The target is a cupin domain-containing protein.

Target sequence: APGARTVFDAQQTMLVEPVFPWDEQLRFDMFAVTLAPGAQSDSTPHERGVTEHVVVIEGELELQTDGVWRRLGPGEGLKFAGDRPHAYRNATSLPVRFHSLIHYPSP

Starting minibinder: GPDYVFLTVSFDKDGRPKRTPEPTVVEAEVDDDTGLSDPVDQSIDPDDGSASATHIVKASVADGLRLAMIDKVTAADGTASVLTVFTRR

Modelled complex:
Amino acid sequence: APGARTVFDAQQTMLVEPVFPWDEQLRFDMFAVTLAPGAQSDSTPHERGVTEHVVVIEGELELQTDGVWRRLGPGEGLKFAGDRPHAYRNATSLPVRFHSLIHYPSP
Amino acid sequence: GPDYVFLTVSFDKDGRPKRTPEPTVVEAEVDDDTGLSDPVDQSIDPDDGSASATHIVKASVADGLRLAMIDKVTAADGTASVLTVFTRR
Repeated sequence: APGARTVFDAQQTMLVEPVFPWDEQLRFDMFAVTLAPGAQSDSTPHERGVTEHVVVIEGELELQTDGVWRRLGPGEGLKFAGDRPHAYRNATSLPVRFHSLIHYPSP
Repeated sequence: GPDYVFLTVSFDKDGRPKRTPEPTVVEAEVDDDTGLSDPVDQSIDPDDGSASATHIVKASVADGLRLAMIDKVTAADGTASVLTVFTRR
């Protein structure tokens, strides 16, 4: 099995695992994220021009962009501007797992 | 040095950084062929979690890592943590 370990808060509310290493040509990070039931993560906006793609693997995710919450189930995703405020929420009683790809434009 | 540093600081219900448990640090190196190697969990001074987190941030920047993520993570019971992720670019 892949040996990657995650960082989680003391309450194991959000688990983040890197999936692919930084690629200098493609310029992205990709994380697998698990968010515990009832939890919310409010992301600080990234650098100007950063784009995020989120795809839900398991469970149900609520994703706020542009002040609007959107609900995503397994296999559904969203591309959005990561340089603006955004948030992830799990309003269900089960964990949600999603992948997040963060792409950084060339300087 | 590591290719990823994951730093978590938890807060009590009054919004103060908890001194115990310590900030959690996980370091990881990238396996060029398959992704990630096993991370290394590092101990942090339990007496000064906030100052230890500042040290980790400064050390990560000095090591050439870049900030990839800062998230405020709120649990179902309303308690919060801040997750900071550094990555080598």

All structures and binding outcomes here are computed, and none has been measured.

Trial 1 makes T84A in the binder's strand 6, and predicted affinity is essentially unchanged. Neither threonine nor alanine has a steady contact with the target, so the hydroxyl seems dispensable. The starting design remains the current lead.

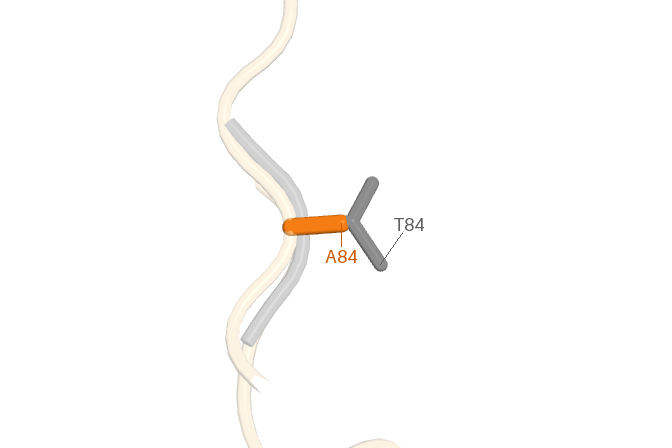
T84A, with the old side chain gray and the new one orange; target residues, blue in close-ups, are too distant to appear here. Throughout, dashed lines are the polar contacts of just the one model drawn; the text follows the consensus of the predictions, so the two can differ.

Trial 2 puts V73W in strand 5, and the modelled interaction gets weaker. Valine rests against target T13 and M14. Tryptophan keeps T13 but trades M14 for target D9, Q40 and S41, and the binder shifts. The indole is probably too bulky for the spot that valine fills.

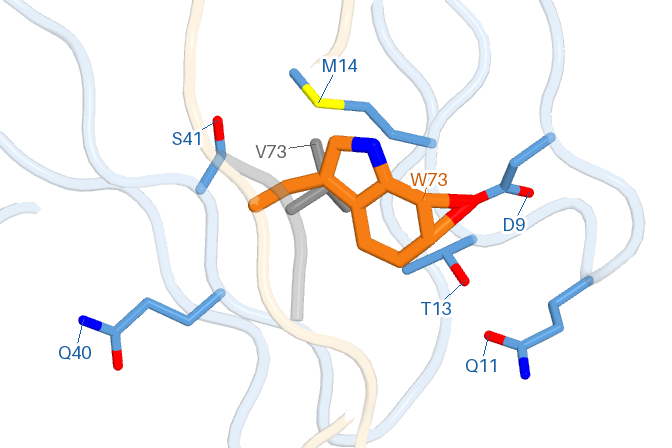
V73W among target D9, T13, M14, Q40 and S41.

Trial 3 pairs A75G, at the end of strand 5, with A76R in the following loop. Predicted affinity is far lower. The alanines touch target T13 and G38 respectively, but the variant cannot be placed reliably. Glycine might loosen the strand, or arginine might crowd the target; the trial cannot tell these apart.

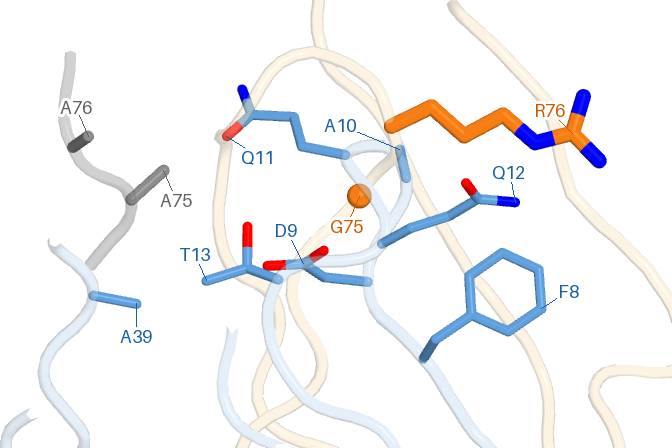
A75G and A76R laid onto the earlier pose, near target F8 through T13 and A39.

Trial 4 combines I70A and D71N in strand 5, and the modelled interaction gets stronger. Alanine gives up isoleucine's packing against target T44 but retains the backbone hydrogen bonds to it. Asparagine, like aspartate, hydrogen-bonds to target S41 and S43, and also leans on target D42. Removing a negative charge beside that aspartate may help, though neither mutation is tested alone.

The pose also moves: binder Y4 and F6 leave target P18, while binder F11 meets target T44 and binder D31 forms a salt bridge with target R5. Both mutations are carried forward.

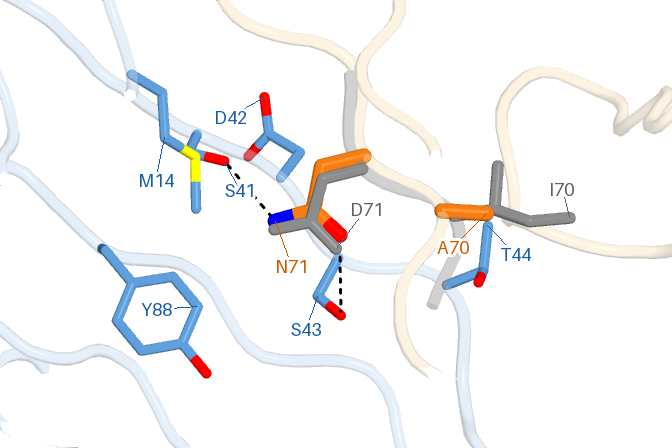
I70A and D71N alongside target S41, D42, S43 and T44.

Trial 5, the loop mutation L36A, is computed to be unfavorable. Leucine only grazes target R5, and alanine has no steady partner. However, the binder shifts, restoring its Y4 contact with target P18 and losing the new F11 and D31 contacts. Leucine may matter more for supporting the pose than for its direct contact.

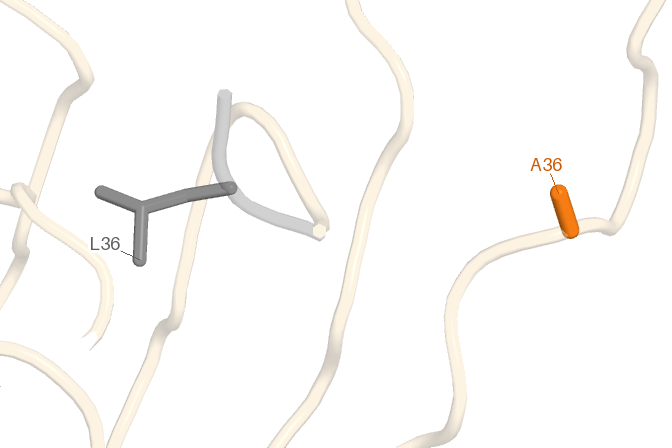
L36A, with the old binder laid onto the new pose and no target residue close enough to draw.

Trial 6 makes two loop mutations, S37T and R89F, leaving predicted affinity about level. Binder position 37 goes from brushing target R5 to a backbone hydrogen bond with it. Phenylalanine preserves arginine's packing against target W22 but loses the salt bridge to target D29. Either that bridge is expendable or the changes offset each other. The current lead stays.

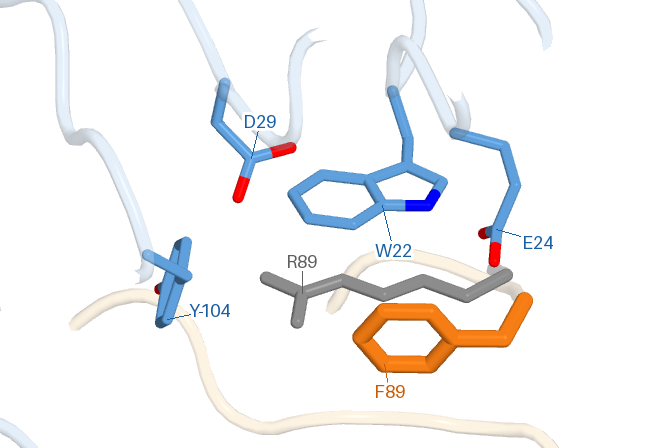
R89F near target W22, E24, D29 and Y104.

With F11Y in strand 1 and R89K at the C-terminus, trial 7 has lower predicted affinity. Tyrosine loses phenylalanine's contact with target T44. Lysine keeps the positive charge, yet misses target D29 and scarcely reaches W22. A flat guanidinium or phenyl group may suit that tryptophan better, although F11Y could equally be responsible.

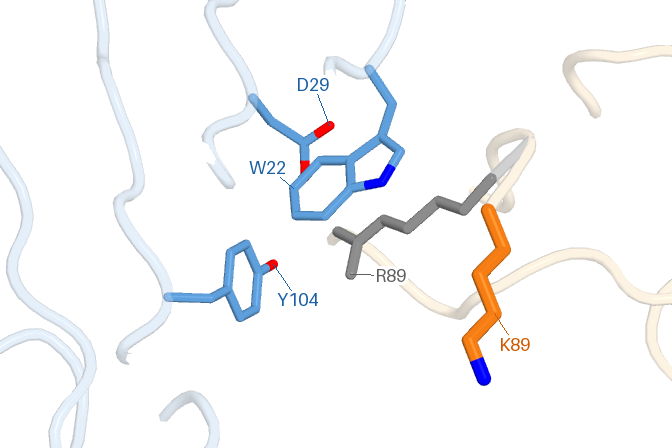
R89K with target W22, D29 and Y104.

Trial 8 makes T87S in strand 6, and predicted affinity is higher. Threonine sits against target D29 and F31, whereas serine hydrogen-bonds to D29. Losing the methyl may let the hydroxyl turn toward the carboxylate. Elsewhere, binder D33 gains contact with target P2 and binder T79 gains a hydrogen bond to target Q11, so the benefit need not be local. This becomes the current lead.

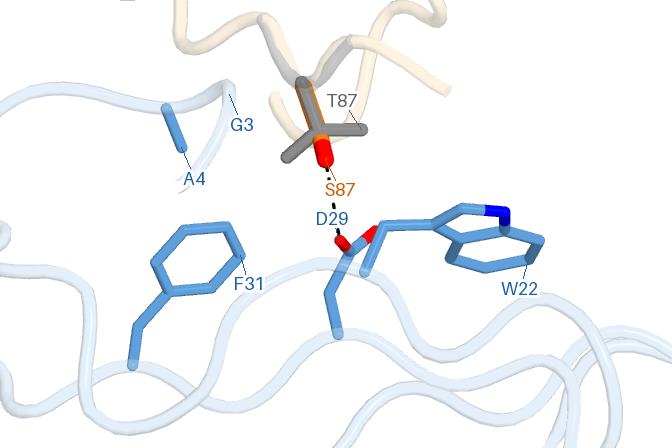
T87S near target W22, D29 and F31.

Trial 9 introduces D33L in a loop, and the modelled interaction gets much weaker. Aspartate lies against target A1 and P2, while leucine holds neither. The pose shifts, and neighboring binder D31 and T34 lose their packing against target R5 and A4. A hydrophobic residue here plausibly disturbs the loop that holds the target's N-terminal segment.

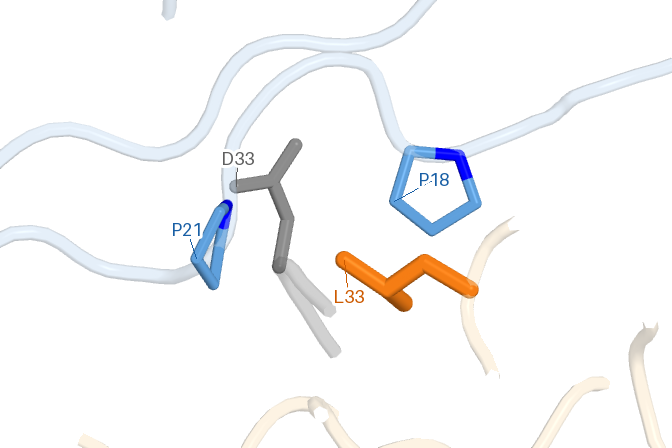
D33L, with the old binder laid onto the new pose and target P18 and P21 drawn.

Trial 10, F11Q in strand 1 plus A80V in strand 6, is computed to be strongly unfavorable. Glutamine loses the contact with target T44, valine loses alanine's faint one with target Q11, and the binder moves. Both replacements of F11 lose T44, which suggests a preference for the plain phenyl ring, but each comes with a second mutation.

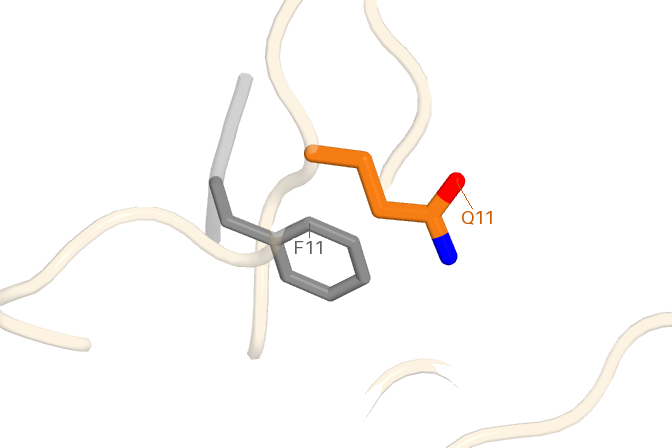
F11Q, with the old binder laid onto the new pose and no target residue within drawing range.

Trial 11 places T79Y in strand 6, and predicted affinity is much lower. Threonine hydrogen-bonds to target Q11 through both backbone and side chain. The variant has no trustworthy pose, so its contacts are unknown. A likely problem is that tyrosine holds its hydroxyl much farther out, on a ring that needs more room.

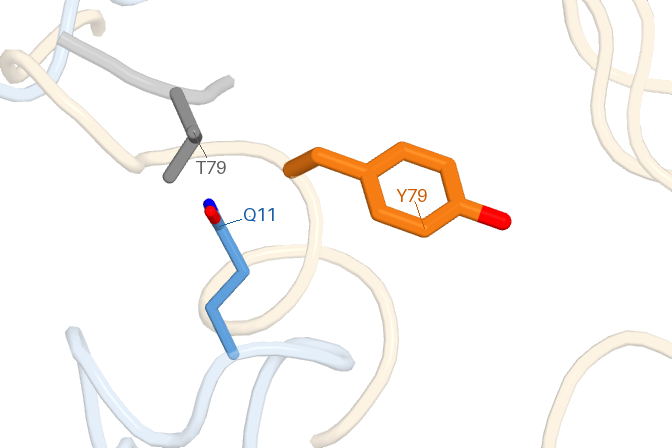
T79Y laid onto the earlier pose beside target Q11.

In trial 12, M69G in strand 5 comes with R88F in strand 6, and the modelled interaction weakens. Methionine covers the hydrophobic target residues V16 and F31, while glycine merely skims target H46. Phenylalanine keeps arginine's backbone hydrogen bond to target G3 and adds contact with A4. M69G is the likelier cause, since it removes nonpolar packing and glycine is a poor strand former, but it is not isolated.

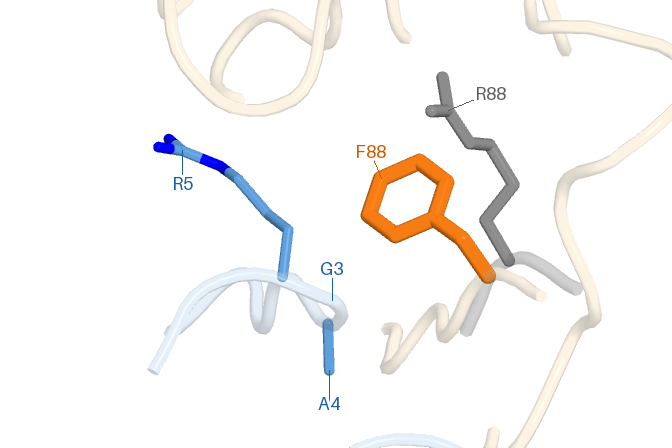
R88F next to target G3, A4 and R5.

Trial 13's loop mutations, R16K and A76Y, are computed to be unfavorable. Arginine lies along target P45, H46 and E47, and lysine keeps none of these steadily. Tyrosine touches target G38 as alanine does. Binder D38 also loses its salt bridge to target R5. Charge alone seems not to reproduce arginine's contacts, though the tyrosine may contribute to the loss.

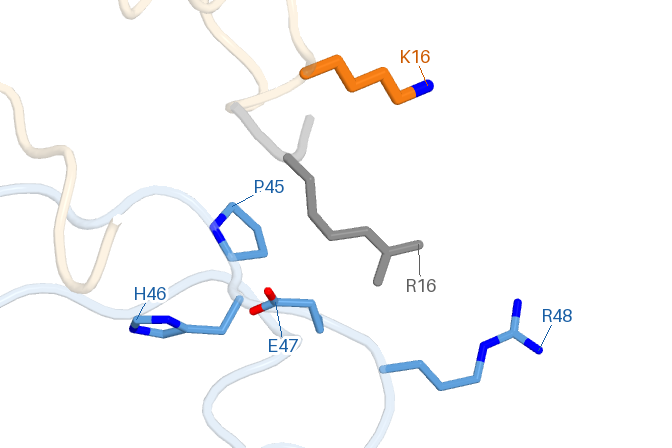
R16K beside target P45, H46, E47 and R48.

Trial 14 puts asparagine at two loop positions, D33N and R89N, and predicted affinity drops. Binder N33 loses target A1 and P2 despite having aspartate's shape, hinting that the charge matters. In the current lead, binder R89 rests on target W22 and forms a salt bridge with E24; the shorter, neutral asparagine hardly reaches either. Both losses could count.

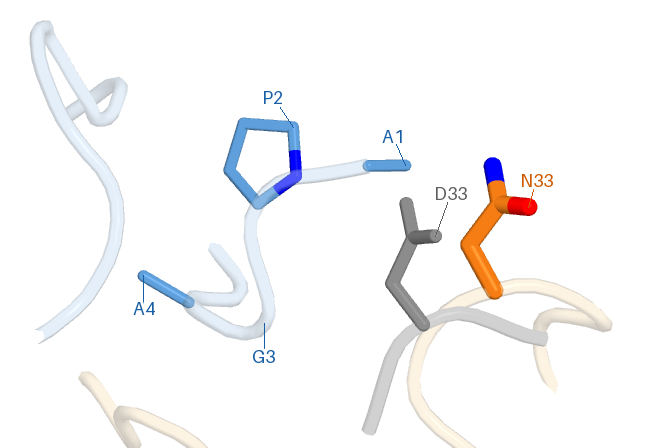
D33N near target A1, P2, G3 and A4.

Trial 15 joins the loop mutation A76P to L83A in strand 6, giving a weaker modelled interaction. Proline retains the contact with target G38. Leucine nestles among target V7, D9, M14 and V16, whereas alanine makes only glancing contact with V7, F8 and M14. Underfilling this largely hydrophobic patch is a plausible cause, although proline could also strain the loop.

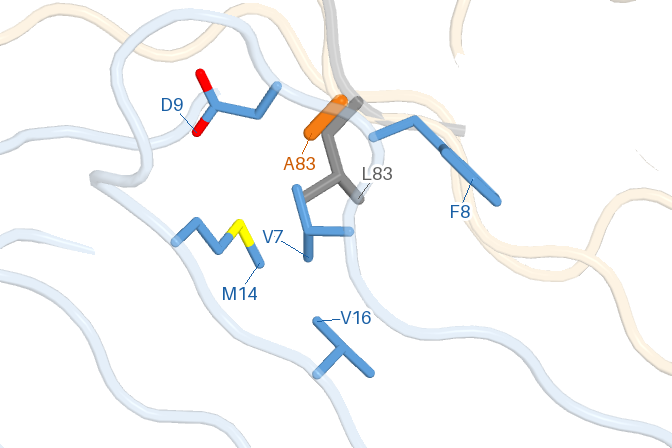
L83A among target V7, F8, D9, M14 and V16.

Trial 16 combines R19L in strand 2 with S87T in strand 6, and predicted affinity is higher, so both are kept. Threonine trades serine's hydrogen bond to target D29 for packing against D29 and F31. Neither residue at binder position 19 steadily touches the target, and binder R66 loses its contacts with target W22, D29 and Y104. The contacts do not explain the gain. Because serine beats threonine in trial 8, an indirect effect of R19L is possible, but it is untested alone.

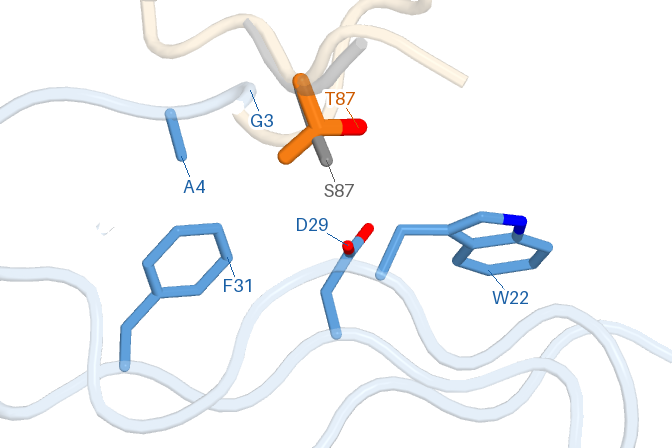
S87T with target W22, D29 and F31.

The trial 16 design is the overall best, with far higher predicted affinity than the start and a confidently modelled interface. It carries R19L, I70A and D71N, with position 87 back to threonine.

Final sequence: GPDYVFLTVSFDKDGRPKLTPEPTVVEAEVDDDTGLSDPVDQSIDPDDGSASATHIVKASVADGLRLAMANKVTAADGTASVLTVFTRR

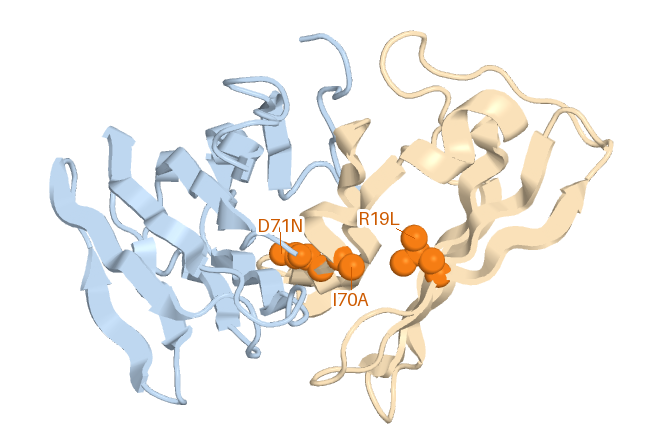
The final complex, with the target pale blue, the binder pale orange and side chains that differ from the start as orange spheres.

Against this target, the predictions favor a binder strand whose backbone at positions 70, 72 and 74 pairs with target T44, D42 and Q40, with a small residue at 70 together with a neutral amide at 71. Binder M69, V73, L83 and V85 supply medium-sized hydrophobic side chains for the surface formed by target V7, M14, V16 and F31. A small hydroxyl-bearing residue suits position 87, facing target D29.

Around that core, the predictions lean toward phenylalanine at 11, arginine at 16 and a broad, flat side chain at 89 against target W22, though this evidence comes from paired mutations. They also favor keeping the acidic binder loop from D31 to D38 beside the target's N-terminal segment, including D33 and L36, even though neither is a steady contact in the final model. The changes to avoid are bulky aromatics at 73 or 79, leucine at 33 and, less certainly, trimming 69 or 83 or treating lysine as a substitute for the arginines at 16 and 89.